User: The target is a Pseudomonas phage tail assembly chaperone-like domain-containing protein.

Target sequence: MFAKWIEEDGRFAFELTDNGGIEISDDEHAALFEPHQMVKIIGRGVDGRPELQDPPQPTADELAAIERTWRDNQLSLTDGVVTRHRDELEDGSETTLTATQYAELQTYRRVLRGWPESGEFPLKEHRPVAPSWLAIQSQ

Starting antibody, with heavy (HC) and light (LC) chains each numbered sequentially: VH: EVQLVESGGGLVQPGGSLRLSCAASGFTLSYDFMHWVRQAPGKGLEWVASILASNGYTYYADSVKGRFTISADTSKNTAYLQMNSLRAEDTAVYYCARHIAGYPYALDYWGQGTLVTVSS VL: DIQMTQSPSSLSASVGDRVTITCRASQSIDYFLAWYQQKPGKAPKLLIYSGYRLQSGVPSRFSGSRSGTDFTLTISSLQPEDFATYYCQQSASPSWTFGQGTKVEIK

Structure prediction before any mutation:
Amino acid sequence: MFAKWIEEDGRFAFELTDNGGIEISDDEHAALFEPHQMVKIIGRGVDGRPELQDPPQPTADELAAIERTWRDNQLSLTDGVVTRHRDELEDGSETTLTATQYAELQTYRRVLRGWPESGEFPLKEHRPVAPSWLAIQSQ
Amino acid sequence: EVQLVESGGGLVQPGGSLRLSCAASGFTLSYDFMHWVRQAPGKGLEWVASILASNGYTYYADSVKGRFTISADTSKNTAYLQMNSLRAEDTAVYYCARHIAGYPYALDYWGQGTLVTVSS
Amino acid sequence: DIQMTQSPSSLSASVGDRVTITCRASQSIDYFLAWYQQKPGKAPKLLIYSGYRLQSGVPSRFSGSRSGTDFTLTISSLQPEDFATYYCQQSASPSWTFGQGTKVEIK
């Protein structure tokens, strides 16, 4: 079995006949495709041979995109809560949120809008924390 | 340009057989792990079988094991699905598909499908 | 087999809406999840692989995210061409299981 790295495609070509690649055993080839417990990709090792690797880590740009999407989703999920509170005030109805809860919500949304400028961005573990009561309202 | 074209679908009685073909162009079949995925009318997607054309290593869904055989002919750049002992629940559009580089089970190119109808 | 539980089964939305679709794996699949879009009479189209990586040619309004075994597909501002059925698929182990699908319909 022969494994040739195809630069244009970022993958190996595997053939029974010599394709100009590295000769690998049938056992080496079978191990690359063994459906085992740890999920791996087939990458190029330091010796040029095919090997099972962990997937590439997210780039800084990919992490930033993930965190901006999360932030936008949090703002979107809370838009309805803000609109409801404002409508209740306009109607003179009893509001679902207390004035304190509404102030906490507005603070959370302000912190969300500034998340990309935070010194902790894009670290997921340092995301702005929602008020505890909000998960009940948003669910 | 990568293309996959399925053929060989049709009407068949229960217990009958059909052979589906997937003609590949724009890439060499021996480079890639090939898949068959089916979709019953009005239903979701179901993986059926996979082959690495270079050495004939194969996987099958439990629902088709012992009845279906996936194969490849690298000289014709074509994969095949031999379907035996067909049942009404095998009625579906059958797609062949190729994976994205480095991710052998994430499917980036699909054919347009071929319809298999199993009915009396 | 790893079960993929997709929700909701359908939703109605308007152009410009933010849409989220969730897929839950019955066990850890790391980031080995793909999202597909399918329009009636057409083959599925890959949108997202590796849970969050955008396939080439897919608009940036599509994004994927993961929290443990929960995966989310988000369309930030729904367009007319986005009315379709969406499927997740785990790519961690055989049998490469698909979710049941989510039909996104015009309101």

Structures and binding changes here are computed predictions, not laboratory measurements.

What happens with HC Asp32Tyr, HC Ser54Gly and LC Tyr52Arg?

Advisor: They are expected to hurt, so the starting design remains the parent. HC Asp32 forms a salt bridge with target Arg11, LC Tyr52 rests against target Pro58, Glu62 and Ile66, and HC Ser54 only grazes the surface. The variant has no reliable pose, but tyrosine cannot supply aspartate's negative charge.

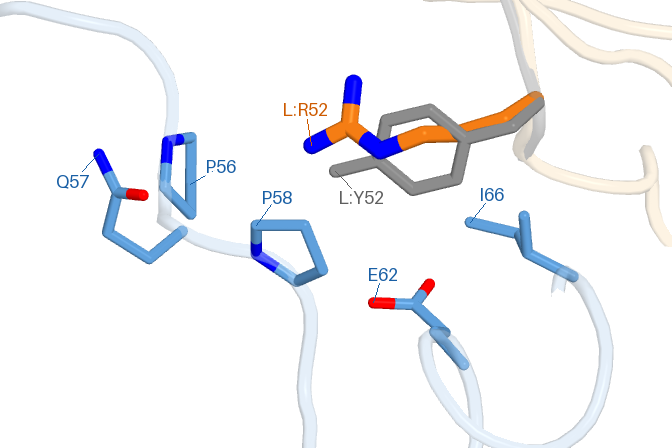
LC Tyr52Arg is overlaid on the parent's pose near target Pro58, Glu62 and Ile66, with old side chains gray, new ones orange and target residues blue. Dashes in these pictures mark polar contacts in a single prediction; a bond that most other predictions lack is treated as absent in the text.

User: And HC Ile100Glu with LC Arg53Lys?

Advisor: Weaker binding is predicted. In the parent, HC Ile100 brushes target Arg11, while LC Arg53 pairs with target Glu62 and hydrogen-bonds to the Pro56 backbone. The variant's placement is too uncertain to show what replaces these contacts.

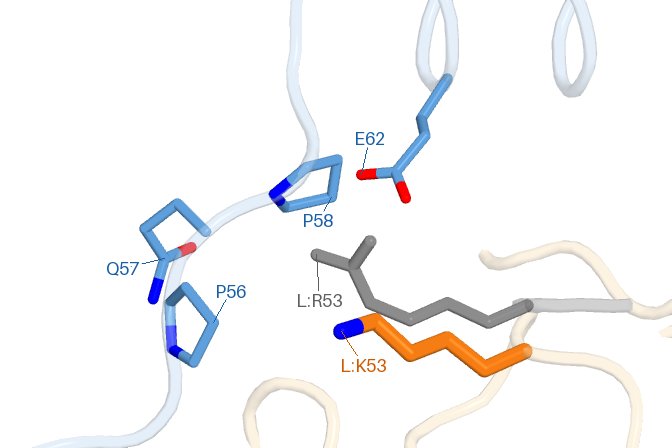
LC Arg53Lys is shown near target Pro56 and Glu62.

User: What about HC Tyr31Leu, Asn55Arg and Tyr103Trp, plus LC Ala92Tyr?

Advisor: This set is expected to help and becomes the parent. HC Leu31 nestles among target Met1, Phe14, Glu15 and Leu16, whereas tyrosine met Ala13. HC Arg55 keeps asparagine's contact with target His29 and adds Ala30 and a salt bridge to Asp26. HC Trp103 extends from target Ile41 to Arg11, and LC Tyr92 firms up a faint contact with target Val39. Together, these gains seem to outweigh losing HC Asp32's salt bridge.

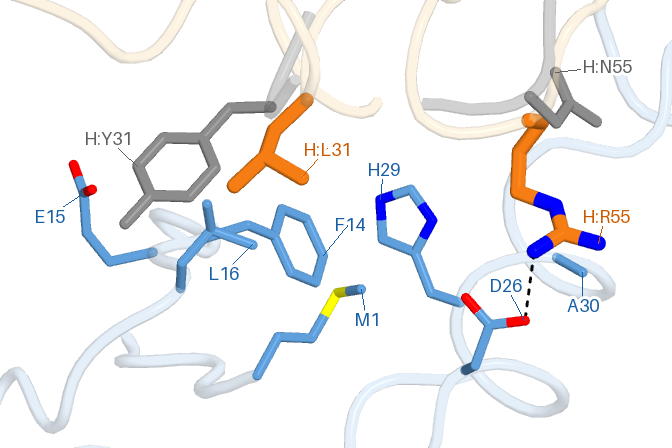
HC Tyr31Leu and Asn55Arg appear near target Phe14, Leu16, Asp26 and His29, with the old binder overlaid on the new pose.

User: How do HC Pro104Phe and LC Phe32Trp fare?

Advisor: The variant is predicted to bind more tightly, and both swaps carry forward. HC Pro104 hardly reached target Ile41, but phenylalanine covers Ile41, Pro55 and Pro56. LC Trp32 retains target Val39 and Pro55. Broad rings probably suit this nonpolar patch.

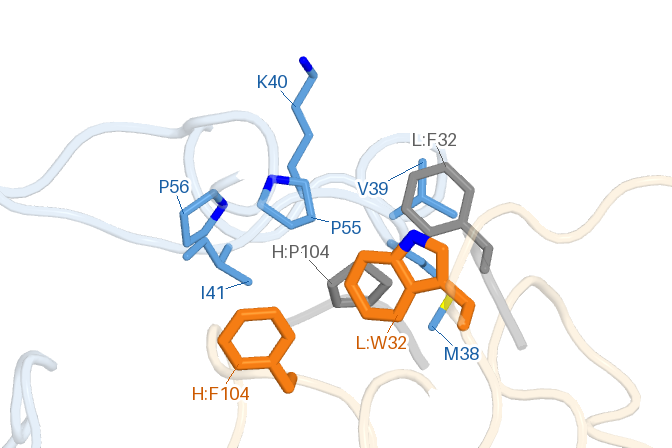
HC Pro104Phe and LC Phe32Trp are drawn with target Val39, Ile41, Pro55 and Pro56.

User: What do LC Tyr52Asn and Pro94Gln do?

Advisor: They are expected to hurt, leaving the parent unchanged. LC Asn52 keeps target Pro58 but loses Glu62 and Ile66, LC Gln94 loosens proline's contact with target Met38, and the pose shifts. These polar replacements apparently cover less surface.

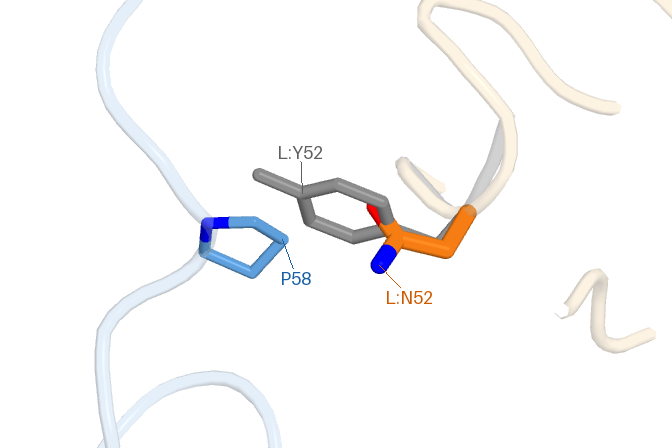
LC Tyr52Asn appears beside target Pro58, with the old binder overlaid on the new pose.

User: Suppose the swaps are HC Trp103Met and Phe104Ile, with LC Trp32Ile and Tyr92Ile.

Advisor: That design is predicted to bind more weakly. HC Met103 loses target Gly10, and HC Ile104 loses target Pro56. LC Ile32 gives up target Pro55 and only skims Val39, which LC Ile92 still contacts. Hydrophobicity without the rings' breadth seems insufficient.

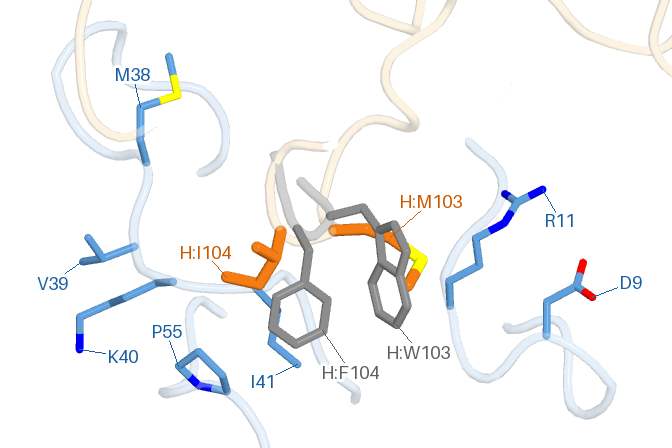
HC Trp103Met and Phe104Ile are shown with target Arg11, Ile41 and Pro55.

User: What about HC Arg55Lys with Tyr57Asn?

Advisor: Much weaker binding is predicted, along with a shifted pose. HC Lys55 abandons target Asp26 and His29 and pairs with Glu34, while HC Asn57 loses tyrosine's contacts with target Phe33 and Pro35. Lysine keeps the charge but lacks arginine's flat, branched tip, which may be what bridges Asp26 and His29.

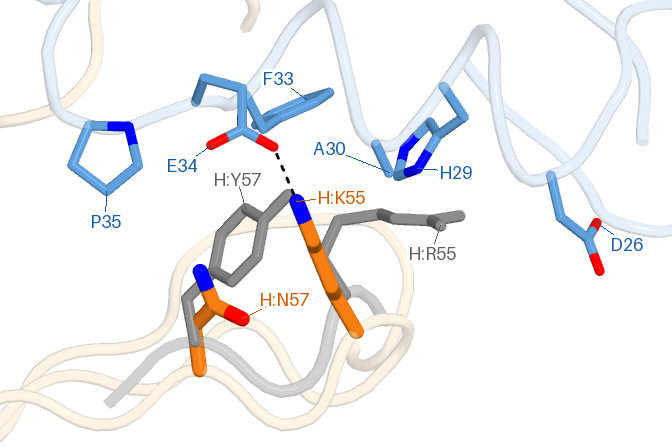
HC Arg55Lys and Tyr57Asn are drawn near target Asp26, His29, Phe33 and Glu34.

User: And HC Tyr57Leu, Ile100Asp and Gly102Leu?

Advisor: These are expected to hurt badly. In the parent, HC Tyr57 lies against target Phe33 and Pro35, HC Ile100 against target Arg11, and HC Gly102 forms a backbone-to-backbone hydrogen bond with target Ile42. No dependable pose emerges, though a side chain at HC 102 could disrupt that close approach.

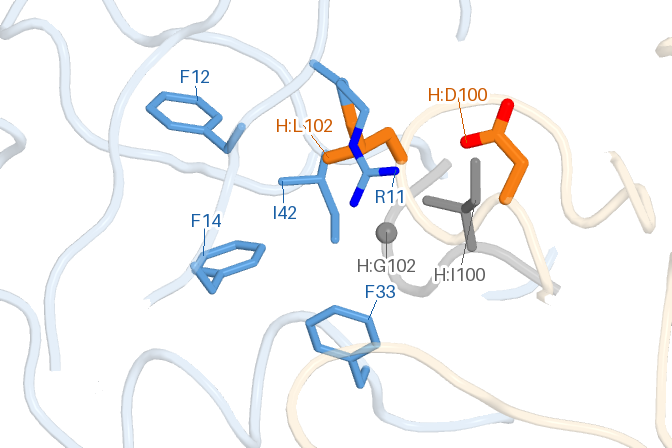
HC Ile100Asp and Gly102Leu appear near target Arg11 and Ile42.

User: How about HC Phe33Leu, Tyr57Leu and Gly102Tyr?

Advisor: Binding is predicted to be far weaker, with no trustworthy pose. HC Phe33 has no stable target contact to lose. Both other positions changed in the previous step too, so their effects remain entangled.

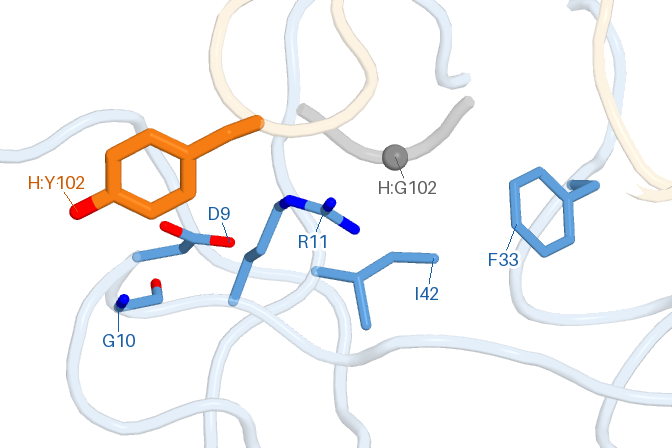
HC Gly102Tyr is overlaid on the parent's pose near target Arg11, Phe33 and Ile42.

User: What comes of HC Tyr57Met with Tyr105Asn?

Advisor: The pair is expected to help and gives the new parent. HC Asn105 hydrogen-bonds to the backbone of target Met38, where tyrosine made no lasting contact. That may compensate for HC Met57 only brushing target Phe33 and HC Phe104 leaving target Pro55 and Pro56. The ring at HC 57 thus looks dispensable.

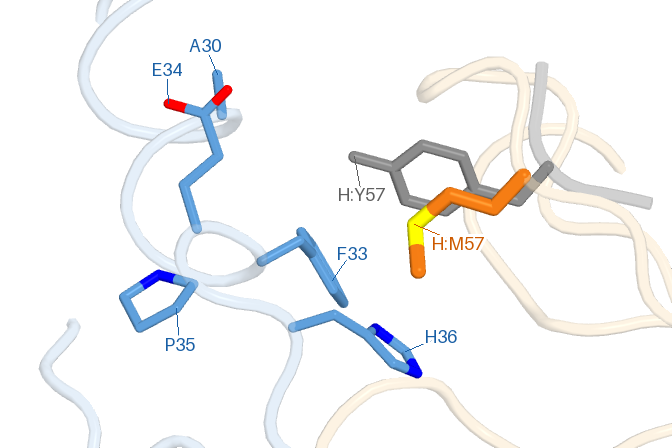
HC Tyr57Met is shown near target Phe33 and Pro35.

User: And HC Arg55Asn with LC Trp32Met and Tyr92Ala?

Advisor: This variant is predicted to bind more weakly. HC Asn55 trades arginine's network around target Asp26 and His29 for a hydrogen bond to the Phe33 backbone. LC Met32 loses target Pro55, and LC Ala92 scarcely reaches target Val39. The smaller side chains probably leave these patches underfilled.

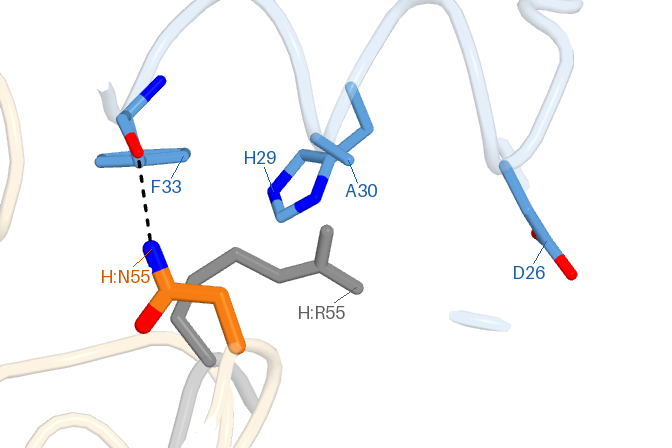
HC Arg55Asn is drawn with target Asp26, His29 and Phe33.

User: What about HC Ala106Tyr with LC Tyr31Thr and Tyr52Phe?

Advisor: Tighter binding is predicted, making this the parent. LC Phe52 keeps target Pro58, Glu62 and Ile66, so the hydroxyl seems unnecessary. LC Thr31 loses target Pro58, HC 106 makes no consistent contact before or after, and HC Phe104 trades target Ile41 for Pro55. These contacts do not clearly explain the gain.

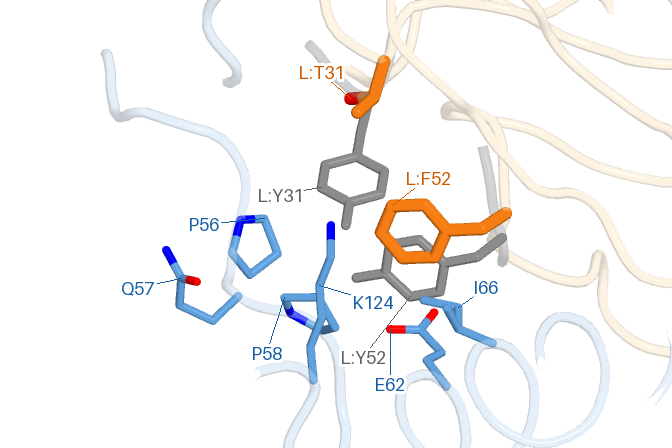
LC Tyr31Thr and Tyr52Phe appear near target Pro58, Glu62 and Ile66.

User: How do HC Leu31Ile and LC Arg53Lys compare?

Advisor: They are expected to hurt. HC Ile31 loses target Met1, while LC Lys53 keeps the salt bridge to target Glu62 but drops the Pro56 backbone bond. Shape may matter even when polarity and charge are preserved.

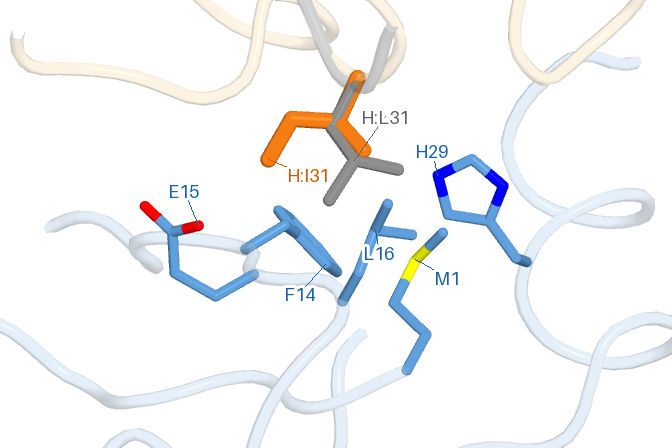
HC Leu31Ile is shown with target Met1, Phe14 and Leu16.

User: And HC Leu31Phe, Ile100Met and Gly102Asp, with LC Arg53Lys?

Advisor: The prediction is much weaker binding. All four parent residues touch the target, at the Met1 patch, Arg11, Ile42 and Glu62 respectively. With the variant's pose unresolved, no single swap can be blamed.

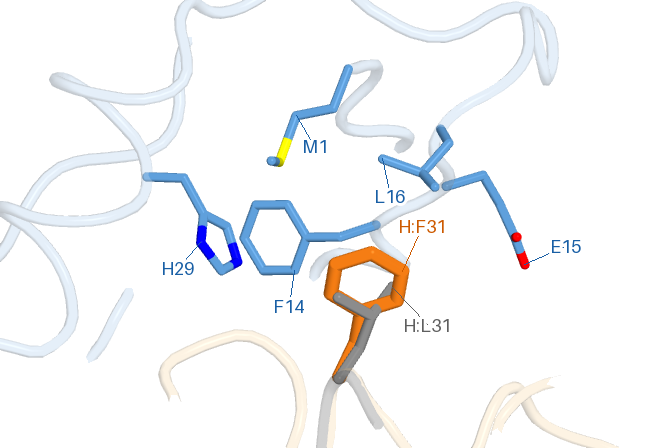
HC Leu31Phe is drawn near target Met1, Phe14 and Leu16.

User: What happens with HC Arg55Tyr and Ile100Val, plus LC Phe52Leu and Tyr92Arg?

Advisor: The set is expected to hurt considerably. HC Tyr55 still contacts target His29, Ala30 and Phe33 but loses both the salt bridge and the backbone bond to Asp26. The other three positions keep their partners. Losing Asp26 is a plausible cause, though burying LC Arg92's charge against target Val39 could contribute.

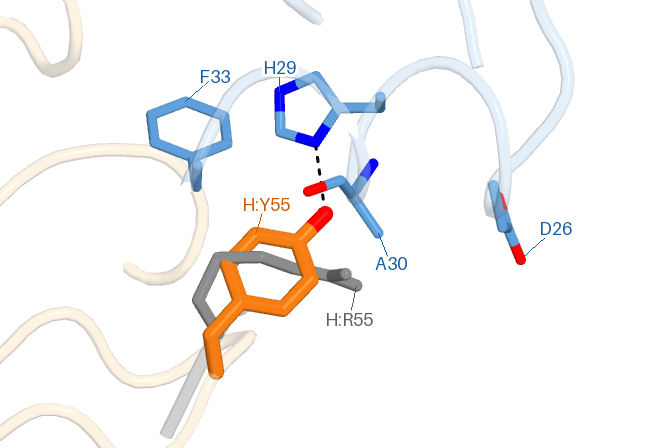
HC Arg55Tyr appears beside target Asp26, His29, Ala30 and Phe33.

User: What about HC Ile100Val with Gly102Asp?

Advisor: This design is predicted to bind far more weakly, so the parent stands. HC Val100 keeps target Arg11. HC Asp102 still hydrogen-bonds to the backbone of target Ile42 and now presses against that residue, while HC Trp103 leaves target Arg11 and Ile41 for Leu32 and Phe33. The added side chain may displace the loop, although valine's role cannot be excluded.

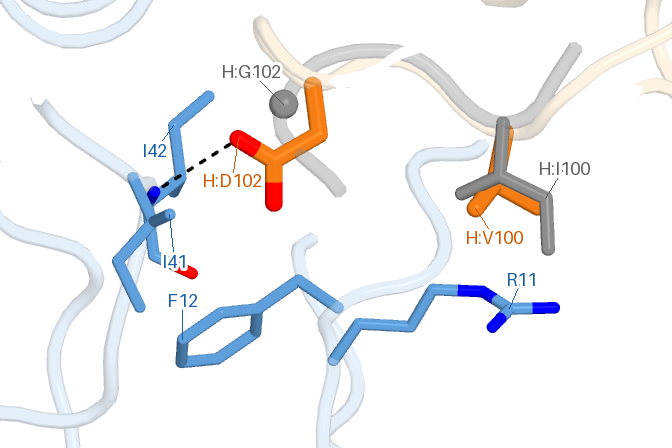
HC Ile100Val and Gly102Asp are shown near target Arg11, Ile41 and Ile42.

User: Which design is best overall?

Advisor: The parent from the HC Ala106Tyr step, which is predicted to bind far more tightly than the start, with a confidently modelled interface.

Its sequence: VH: EVQLVESGGGLVQPGGSLRLSCAASGFTLSLDFMHWVRQAPGKGLEWVASILASRGMTYYADSVKGRFTISADTSKNTAYLQMNSLRAEDTAVYYCARHIAGWFNYLDYWGQGTLVTVSS VL: DIQMTQSPSSLSASVGDRVTITCRASQSIDTWLAWYQQKPGKAPKLLIYSGFRLQSGVPSRFSGSRSGTDFTLTISSLQPEDFATYYCQQSYSPSWTFGQGTKVEIK

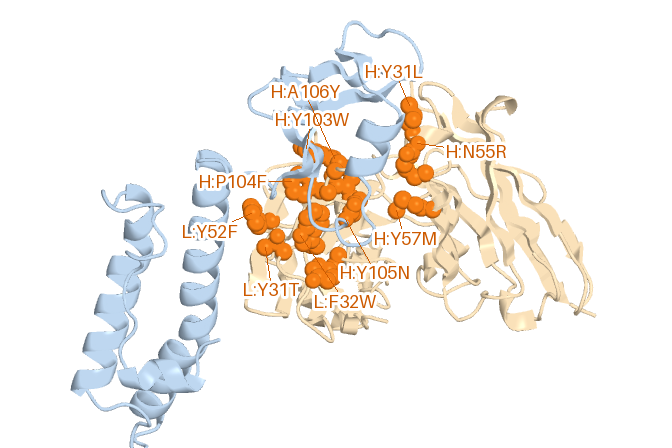
The final complex shows the target in pale blue, the binder in pale orange and the changed side chains as orange spheres.

User: What does this target want from a binder?

Advisor: The predictions favor broad aromatics at HC 103 and 104 and LC 32 and 92, spanning target Arg11, Val39, Ile41 and Pro55, and another at LC 52 against target Pro58 and Ile66. Leucine at HC 31 suits the patch around target Met1 and Phe14. Arginines at HC 55 and LC 53 combine salt bridges to target Asp26 and Glu62 with hydrogen bonds, while HC Gly102 and Asn105 engage the target's backbone.

They disfavor shrinking those rings, replacing either arginine even with lysine, changing HC Ile100, or adding a side chain at HC 102. Because every swap comes with others, these individual preferences remain inferences.